Nanobody design against a Malus baccata PRORP domain-containing protein

The target was the pentacotripeptide-repeat region of a PRORP domain-containing protein from Malus baccata.

Target sequence: MLRKDFRPECSTTDVLIQGLCDASRALEALNIMRGATIDFGFRSTEKSYENLIRGLCEDEKLEEVLKLQAKMVGKRFKPNSEVYNAFISGYMKQGNKEVAERLKIEMLDA

Starting nanobody, numbered sequentially along the chain: QVQLVETGGGLVQPGGSLRLSCTASGFPISLYDMTWYRQAPGKQRELVAVIKMLSGETNYTDSVRGRFTISRDNTKNMVYLQMNSLKPEDTAVYYCNVYGRNSWGQGTQVTVSS

In silico complex, binder last:
């Protein structure tokens, strides 16, 4: 069987990212997205960023997700209510009520 | 130990530009709204610019809107202030800080004079 030369399509990568996030493997999904960007020039969609953010917050990888959100803002993917709620829930799970409250206020001002 | 160090100030002609940098240590800026303040001789310290924690939304005092730009780099733990079209009234010591915090670094002097 000959090796195929191809690049991942955005929709294919989005499905993989969602599947890994749904399986509580969001950090693996993040690494796959970074690798696809480097190796194939893949450009992540807003949906892929949102799925990763939700997954990373659910997996309590809050330092990694803050780095991703800063990158998302740099690409003009503004956080929506789902992104804010993911961060709020993540910080509440870790007992950081002060950060969660600041994020609730930020969301209302948006 | 929380520390914020401002650099990049200097003497510049009216209409000129400067870029201020703020290096934070002892805490991650990613968890906070970050600010620039300034204090002119004989005046109270005033808020100049704010950048929000998550959205990155920015706000400015009216006298600098359209001329100054606050930005942040959470991975380097740094905050910046790009100052364009500088005027003599922008002459002040500039300080960066966490929003709501009442402890200040040495600041960086900006002097706009012909």
């Amino acid at each position: 069987m000959l090796r195929k030369d191809f690049r991942p399509e955005c929709s294919t990568t989005d499905v993989l990212i969602q599947g890994l996030c749904d399986a509580s493997r969001a950090l693996e999904a993040l690494n796959i997205m970074r690798g696809a960007t480097i190796d194939f020039g893949f450009r992540s969609t807003e949906k892929s960023y949102e799925n990763l953010i939700r997954g990373l917050c659910e997996d309590e990888k809050l330092e990694e997700v803050l780095k991703l959100q800063a990158k998302m803002v740099g690409k003009r993917f503004k956080p929506n209510s789902e992104v804010y709620n993911a961060f709020i829930s993540g910080y509440m799970k870790q007992g950081n009520k002060e950060v969660a409250e600041r994020l609730k206020i930020e969301m209302l001002d948006a | 130990q929380v520390q914020l160090v401002e650099t990049g100030g200097g003497l510049v002609q009216p209409g000129g530009s400067l870029r201020l940098s703020c290096t934070a240590s002892g805490f991650p800026i990613s968890l906070y709204d970050m600010t620039w303040y300034r204090q002119a001789p004989g005046k109270q310290r005033e808020l100049v610019a704010v950048i929000k924690m998550l959205s990155g939304e920015t706000n400015y005092t009216d006298s600098v809107r359209g001329r100054f730009t606050i930005s942040r780099d959470n991975t380097k733990n740094m905050v910046y202030l790009q100052m364009n079209s500088l005027k003599p009234e922008d002459t002040a010591v500039y300080y960066c800080n966490v929003y709501g915090r009442n402890s200040w670094g040495q600041g960086t002097q900006v002097t706009v004079s012909s």

All structures and binding outcomes described here were computed, not measured.

The first variant put methionine in place of Leu54 and isoleucine in place of Gly56, both in the binder's CDR2 loop. It ranked lower than the starting design, which remained the incumbent, the best design so far. Neither could be placed reliably on the target, so contacts offered no explanation.

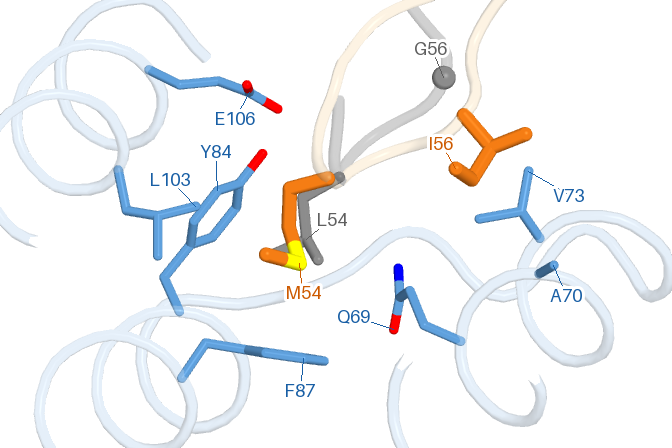
Binder Met54 and Ile56 (orange) replace Leu54 and Gly56 (gray), with target residues including Val73, Tyr84 and Phe87 in blue. Here and below, any dashes link polar atoms that lie close in one sampled model; the discussion ignores those that don't recur across predictions.

With tyrosine in place of Leu31 in CDR1 and tryptophan in place of Leu54, the binder ranked lower than the incumbent. Both leucines became larger aromatic residues, and the binding position stayed uncertain.

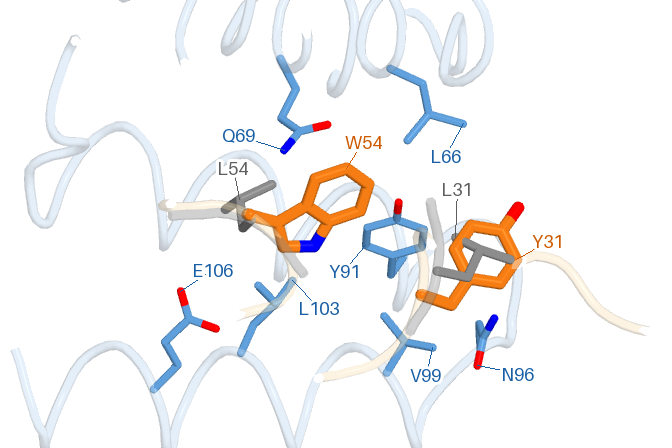
The swaps to Tyr31 and Trp54, with target Gln69, Tyr91, Val99 and Leu103.

Methionine in place of Ser30 in CDR1, paired with tryptophan in place of Leu54, also ranked lower. Adding hydrophobic bulk to both loops produced no trustworthy interface.

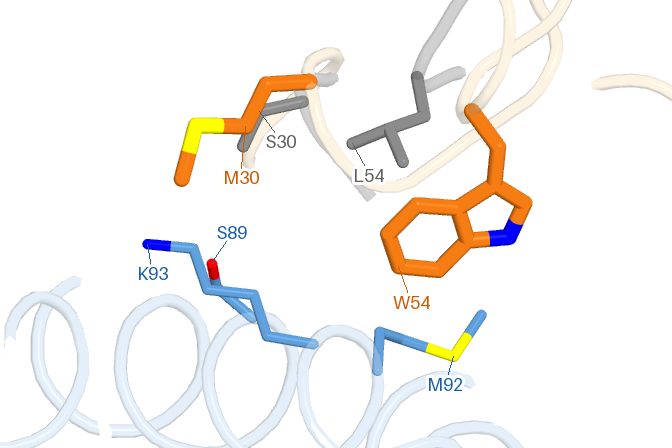
The swaps to Met30 and Trp54, with target Ser89, Met92 and Lys93 and the old binder overlaid on the new pose.

Next came glycine in place of Tyr32 in CDR1 and threonine in place of Gly56, and the result ranked lower. Glycine generally loosens a backbone, while threonine restricts it, but without a settled complex the cause remained unknown.

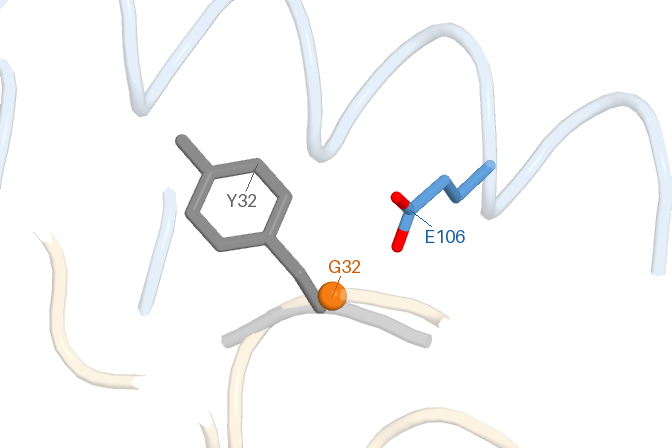
The swap to Gly32, with target Glu106 and the old binder overlaid on the new pose.

A variant with glutamine in place of Met53 and isoleucine in place of Leu54 ranked lower than the incumbent. It made one CDR2 side chain polar and moved its neighbor's branch closer to the backbone. Where it sat on the target was unclear.

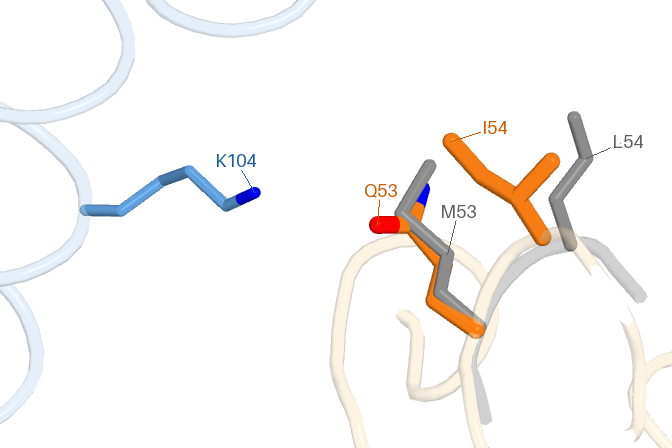
The swaps to Gln53 and Ile54, with target Lys104 and the old binder overlaid on the new pose.

Asparagine in place of Tyr32 and isoleucine in place of Ser55 together ranked lower. CDR1 lost an aromatic ring and CDR2 lost a hydroxyl, with no dependable contacts to show which mattered.

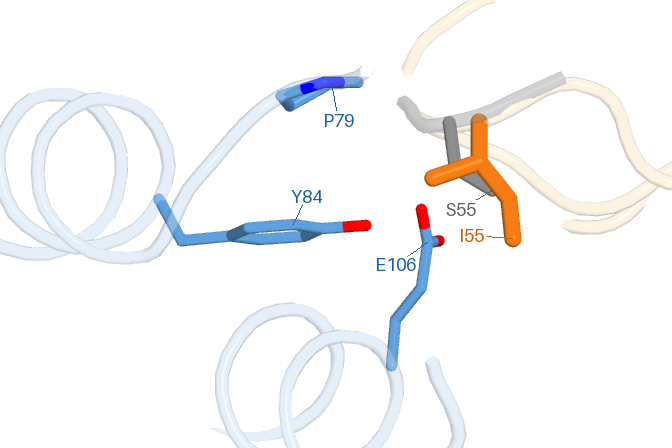
The swap to Ile55, with target Pro79, Tyr84 and Glu106.

When tyrosine in place of Lys52 accompanied isoleucine in place of Ser55, the binder again ranked lower. CDR2 gave up a positive charge and became more hydrophobic, and its placement remained unresolved.

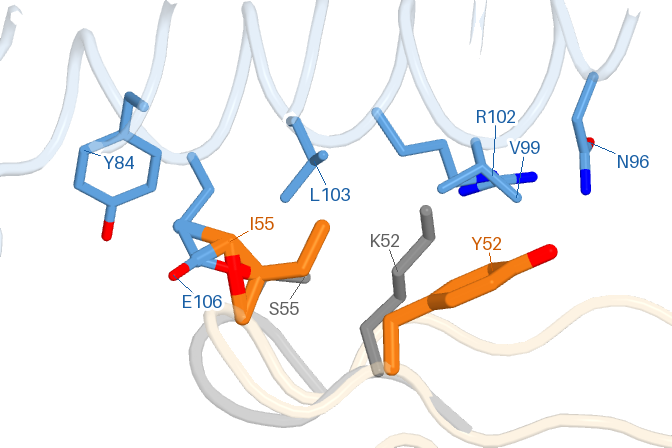
The swaps to Tyr52 and Ile55, with target Tyr84, Arg102 and Glu106 and the old binder overlaid on the new pose.

Another variant combined tryptophan in place of Leu31, arginine in place of Asp33 and asparagine in place of Leu54. It ranked lower than the starting design. Added bulk and a reversed charge in CDR1, with a more polar CDR2, yielded no interpretable contacts.

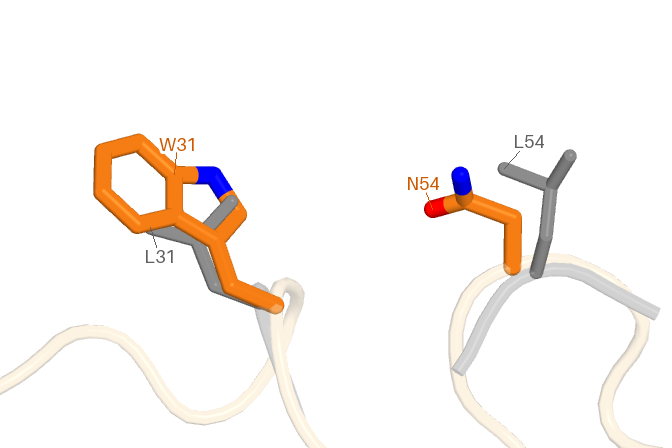
The swaps to Trp31 and Asn54, with the old binder overlaid on the new pose and no target residue near enough to draw.

With asparagine in place of Ser55 and phenylalanine in place of Gly56, the binder ranked far higher and became the incumbent. The model now gave a well-defined complex. Binder Asn55 rested against target Pro79 and Glu106, formed a hydrogen bond with Tyr84 and shared a backbone hydrogen bond with Glu106. Binder Phe56 lay against target Val73.

The pair plausibly suited this mixed surface, with an amide to meet polar groups and a ring to cover a nonpolar valine, which glycine could not do. Since the swaps arrived together, neither could take sole credit.

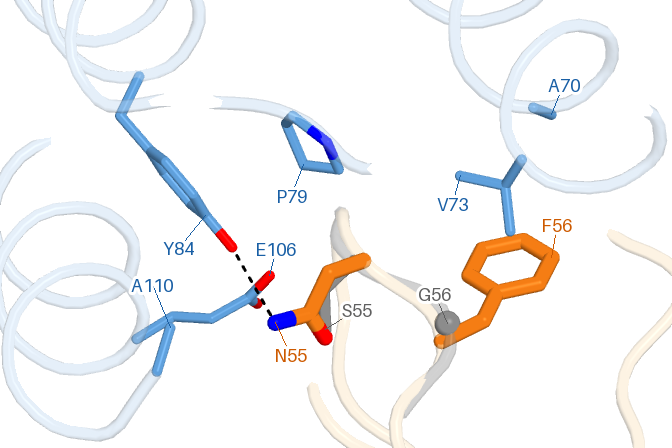
The swaps to Asn55 and Phe56, with target Val73, Pro79, Tyr84 and Glu106.

On that background, serine in place of Asn55 and lysine in place of Tyr99 in CDR3 ranked higher, and both swaps were carried forward. Binder Ser55 kept the contact with target Pro79 and the backbone hydrogen bond with Glu106, while trading the hydrogen bond to Tyr84 for one to Glu106. Binder position 99 had no persistent contact with the target before or after, and binder Lys52 lost its salt bridge to target Asp109.

These contacts did not readily explain the gain. They did show that a defined complex could persist without Asn55 in a binder that retained Phe56.

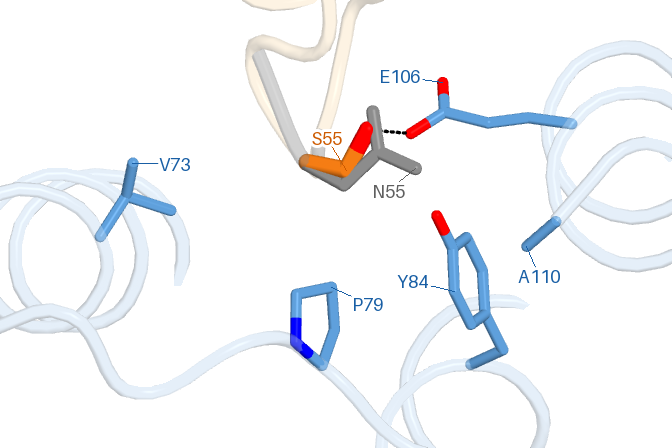
The swap to Ser55, with target Pro79, Tyr84 and Glu106.

Glutamate in place of Lys52, together with asparagine in place of Ser55, ranked far lower than the new incumbent. Binder Lys52 had leaned against target Glu106, whereas the variant had no reliable placement. Asn55 had been compatible with this site earlier, so the likelier cause was a negative charge introduced near the acidic target residues Glu106 and Asp109.

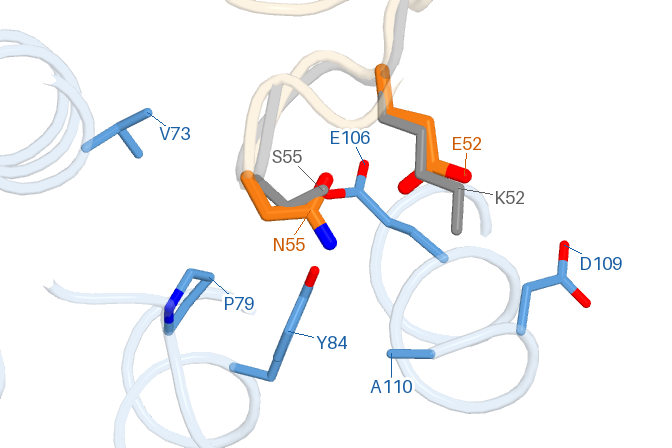
The swaps to Glu52 and Asn55, overlaid on the earlier design's pose, with target Tyr84, Glu106 and Asp109.

The following variant had glutamate in place of Lys52 and aspartate in place of Glu57, also in CDR2. It too ranked far lower. Here the complex stayed defined, and binder Glu52 pressed against target Glu106, bringing like charges together. Binder Asp57 formed a salt bridge to target Lys78, where Glu57 had made no lasting contact, and binder Ser55 gained a backbone hydrogen bond with that same lysine. Repulsion at position 52 probably outweighed these additions: new contacts alone did not guarantee a better design.

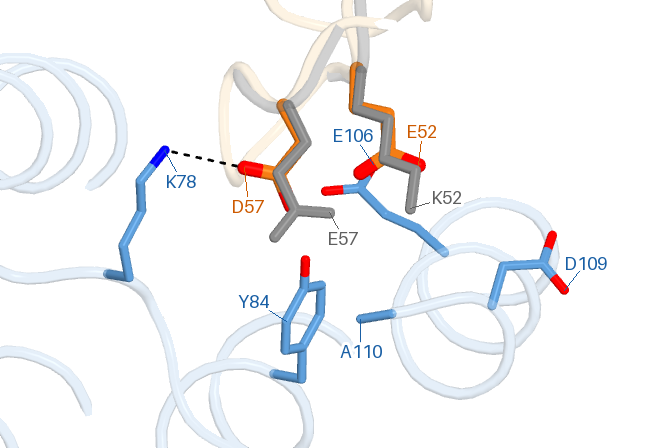
The swaps to Glu52 and Asp57, with target Lys78, Glu106 and Asp109.

Pairing alanine in place of Ser30 with glutamate in place of Lys52 gave a binder that ranked far lower. Its position on the target became uncertain. Binder Ser30 had only grazed target Leu66, so the charge reversal beside target Glu106 was again the stronger suspect.

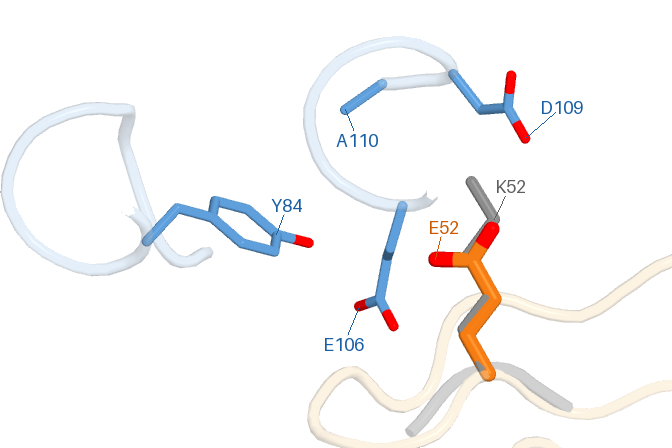
The swap to Glu52, overlaid on the earlier design's pose, with target Tyr84, Glu106 and Asp109.

Glutamine in place of Tyr32 and arginine in place of Met53 ranked far lower as well. In the incumbent, binder Tyr32 lay against target Arg102, while binder Met53 touched target Leu103 and shared a backbone hydrogen bond with Glu106. The variant no longer docked convincingly. Arginine may have been a poor fit against a nonpolar leucine and near a positive arginine, and glutamine lacked tyrosine's broad packing face. Either swap, or both, could have been responsible.

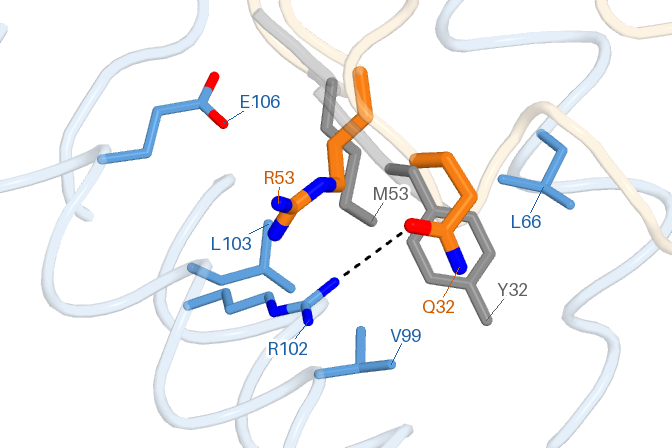
The swaps to Gln32 and Arg53, with target Val99, Arg102, Leu103 and Glu106.

A variant carrying alanine in place of Ser30, glutamate in place of Lys52 and aspartate in place of Glu57 ranked far lower, leaving the incumbent unchanged. No credible interface remained. Glu52 had now accompanied a large drop with every set of partner swaps, which supported the inference of charge repulsion, although it was never tested alone.

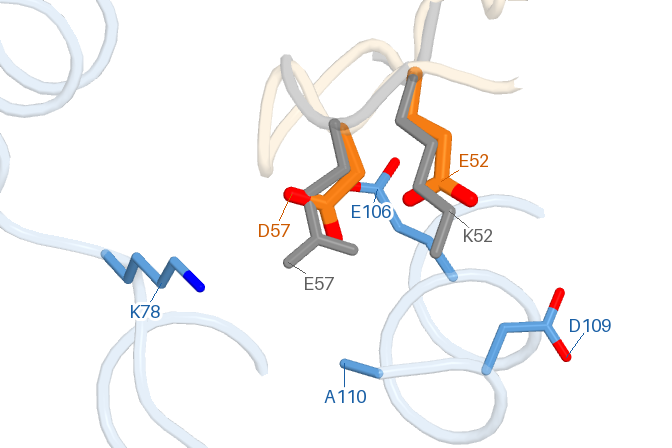
The swaps to Glu52 and Asp57, overlaid on the earlier design's pose, with target Lys78, Glu106 and Asp109.

With alanine in place of Ser30, asparagine in place of Asp33 and asparagine in place of Ser55, the binder ranked higher and became the incumbent. Binder Ala30 brushed target Leu66, much as serine had. Binder Asp33 had held a negative charge near target Glu106, whereas the similarly sized but neutral Asn33 lightly touched Arg102 and Glu106. Binder Asn55 regained its hydrogen bond to target Tyr84 and its packing against Glu106, keeping the backbone hydrogen bond but giving up serine's other bond to that glutamate.

Relief of repulsion at position 33 was a plausible reason, consistent with the Glu52 variants, though the swaps were not separated. Ala30 and Asn55 had both appeared in far lower-ranked variants, a reminder not to judge a swap by a single combination.

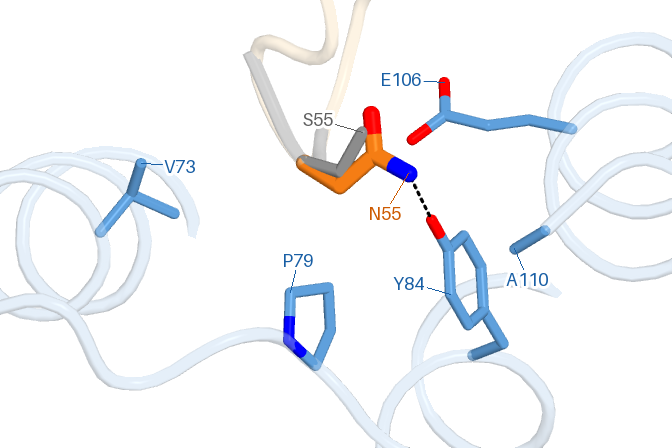
The swap to Asn55, with target Pro79, Tyr84 and Glu106.

This design was the best overall, ranking far higher than the start, with a confidently predicted interface. It carried Ala30, Asn33, Asn55, Phe56 and Lys99.

Final nanobody: QVQLVETGGGLVQPGGSLRLSCTASGFPIALYNMTWYRQAPGKQRELVAVIKMLNFETNYTDSVRGRFTISRDNTKNMVYLQMNSLKPEDTAVYYCNVKGRNSWGQGTQVTVSS

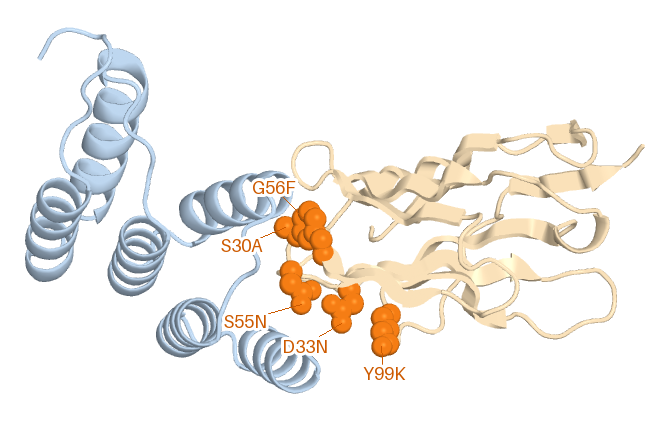
The whole final complex, with the target pale blue, the binder pale orange and side chains that differ from the start as orange spheres.

The predictions favored a binder that laid CDR2 across a largely helical patch of the target. Hydrophobic side chains suited binder positions 53, 54 and 56: Met53 met target Val99 and Leu103, Leu54 nestled among Gln69, Tyr84, Phe87 and Leu103, and Phe56 covered Val73. Position 55 suited a small hydrogen-bonding residue, asparagine or serine. In CDR1, nonpolar Leu31 contacted target Tyr91 and Val99 and shared a backbone hydrogen bond with Arg102, against which the binder's aromatic Tyr32 also rested.

Target Glu106 was central, touching binder Lys52 and sharing backbone hydrogen bonds with positions 53 through 55. Around it, the predictions favored lysine at 52 and, more tentatively, a neutral amide at 33. They argued against acidic side chains near that glutamate, and against replacing binder Tyr32 and Met53 together with polar or charged residues.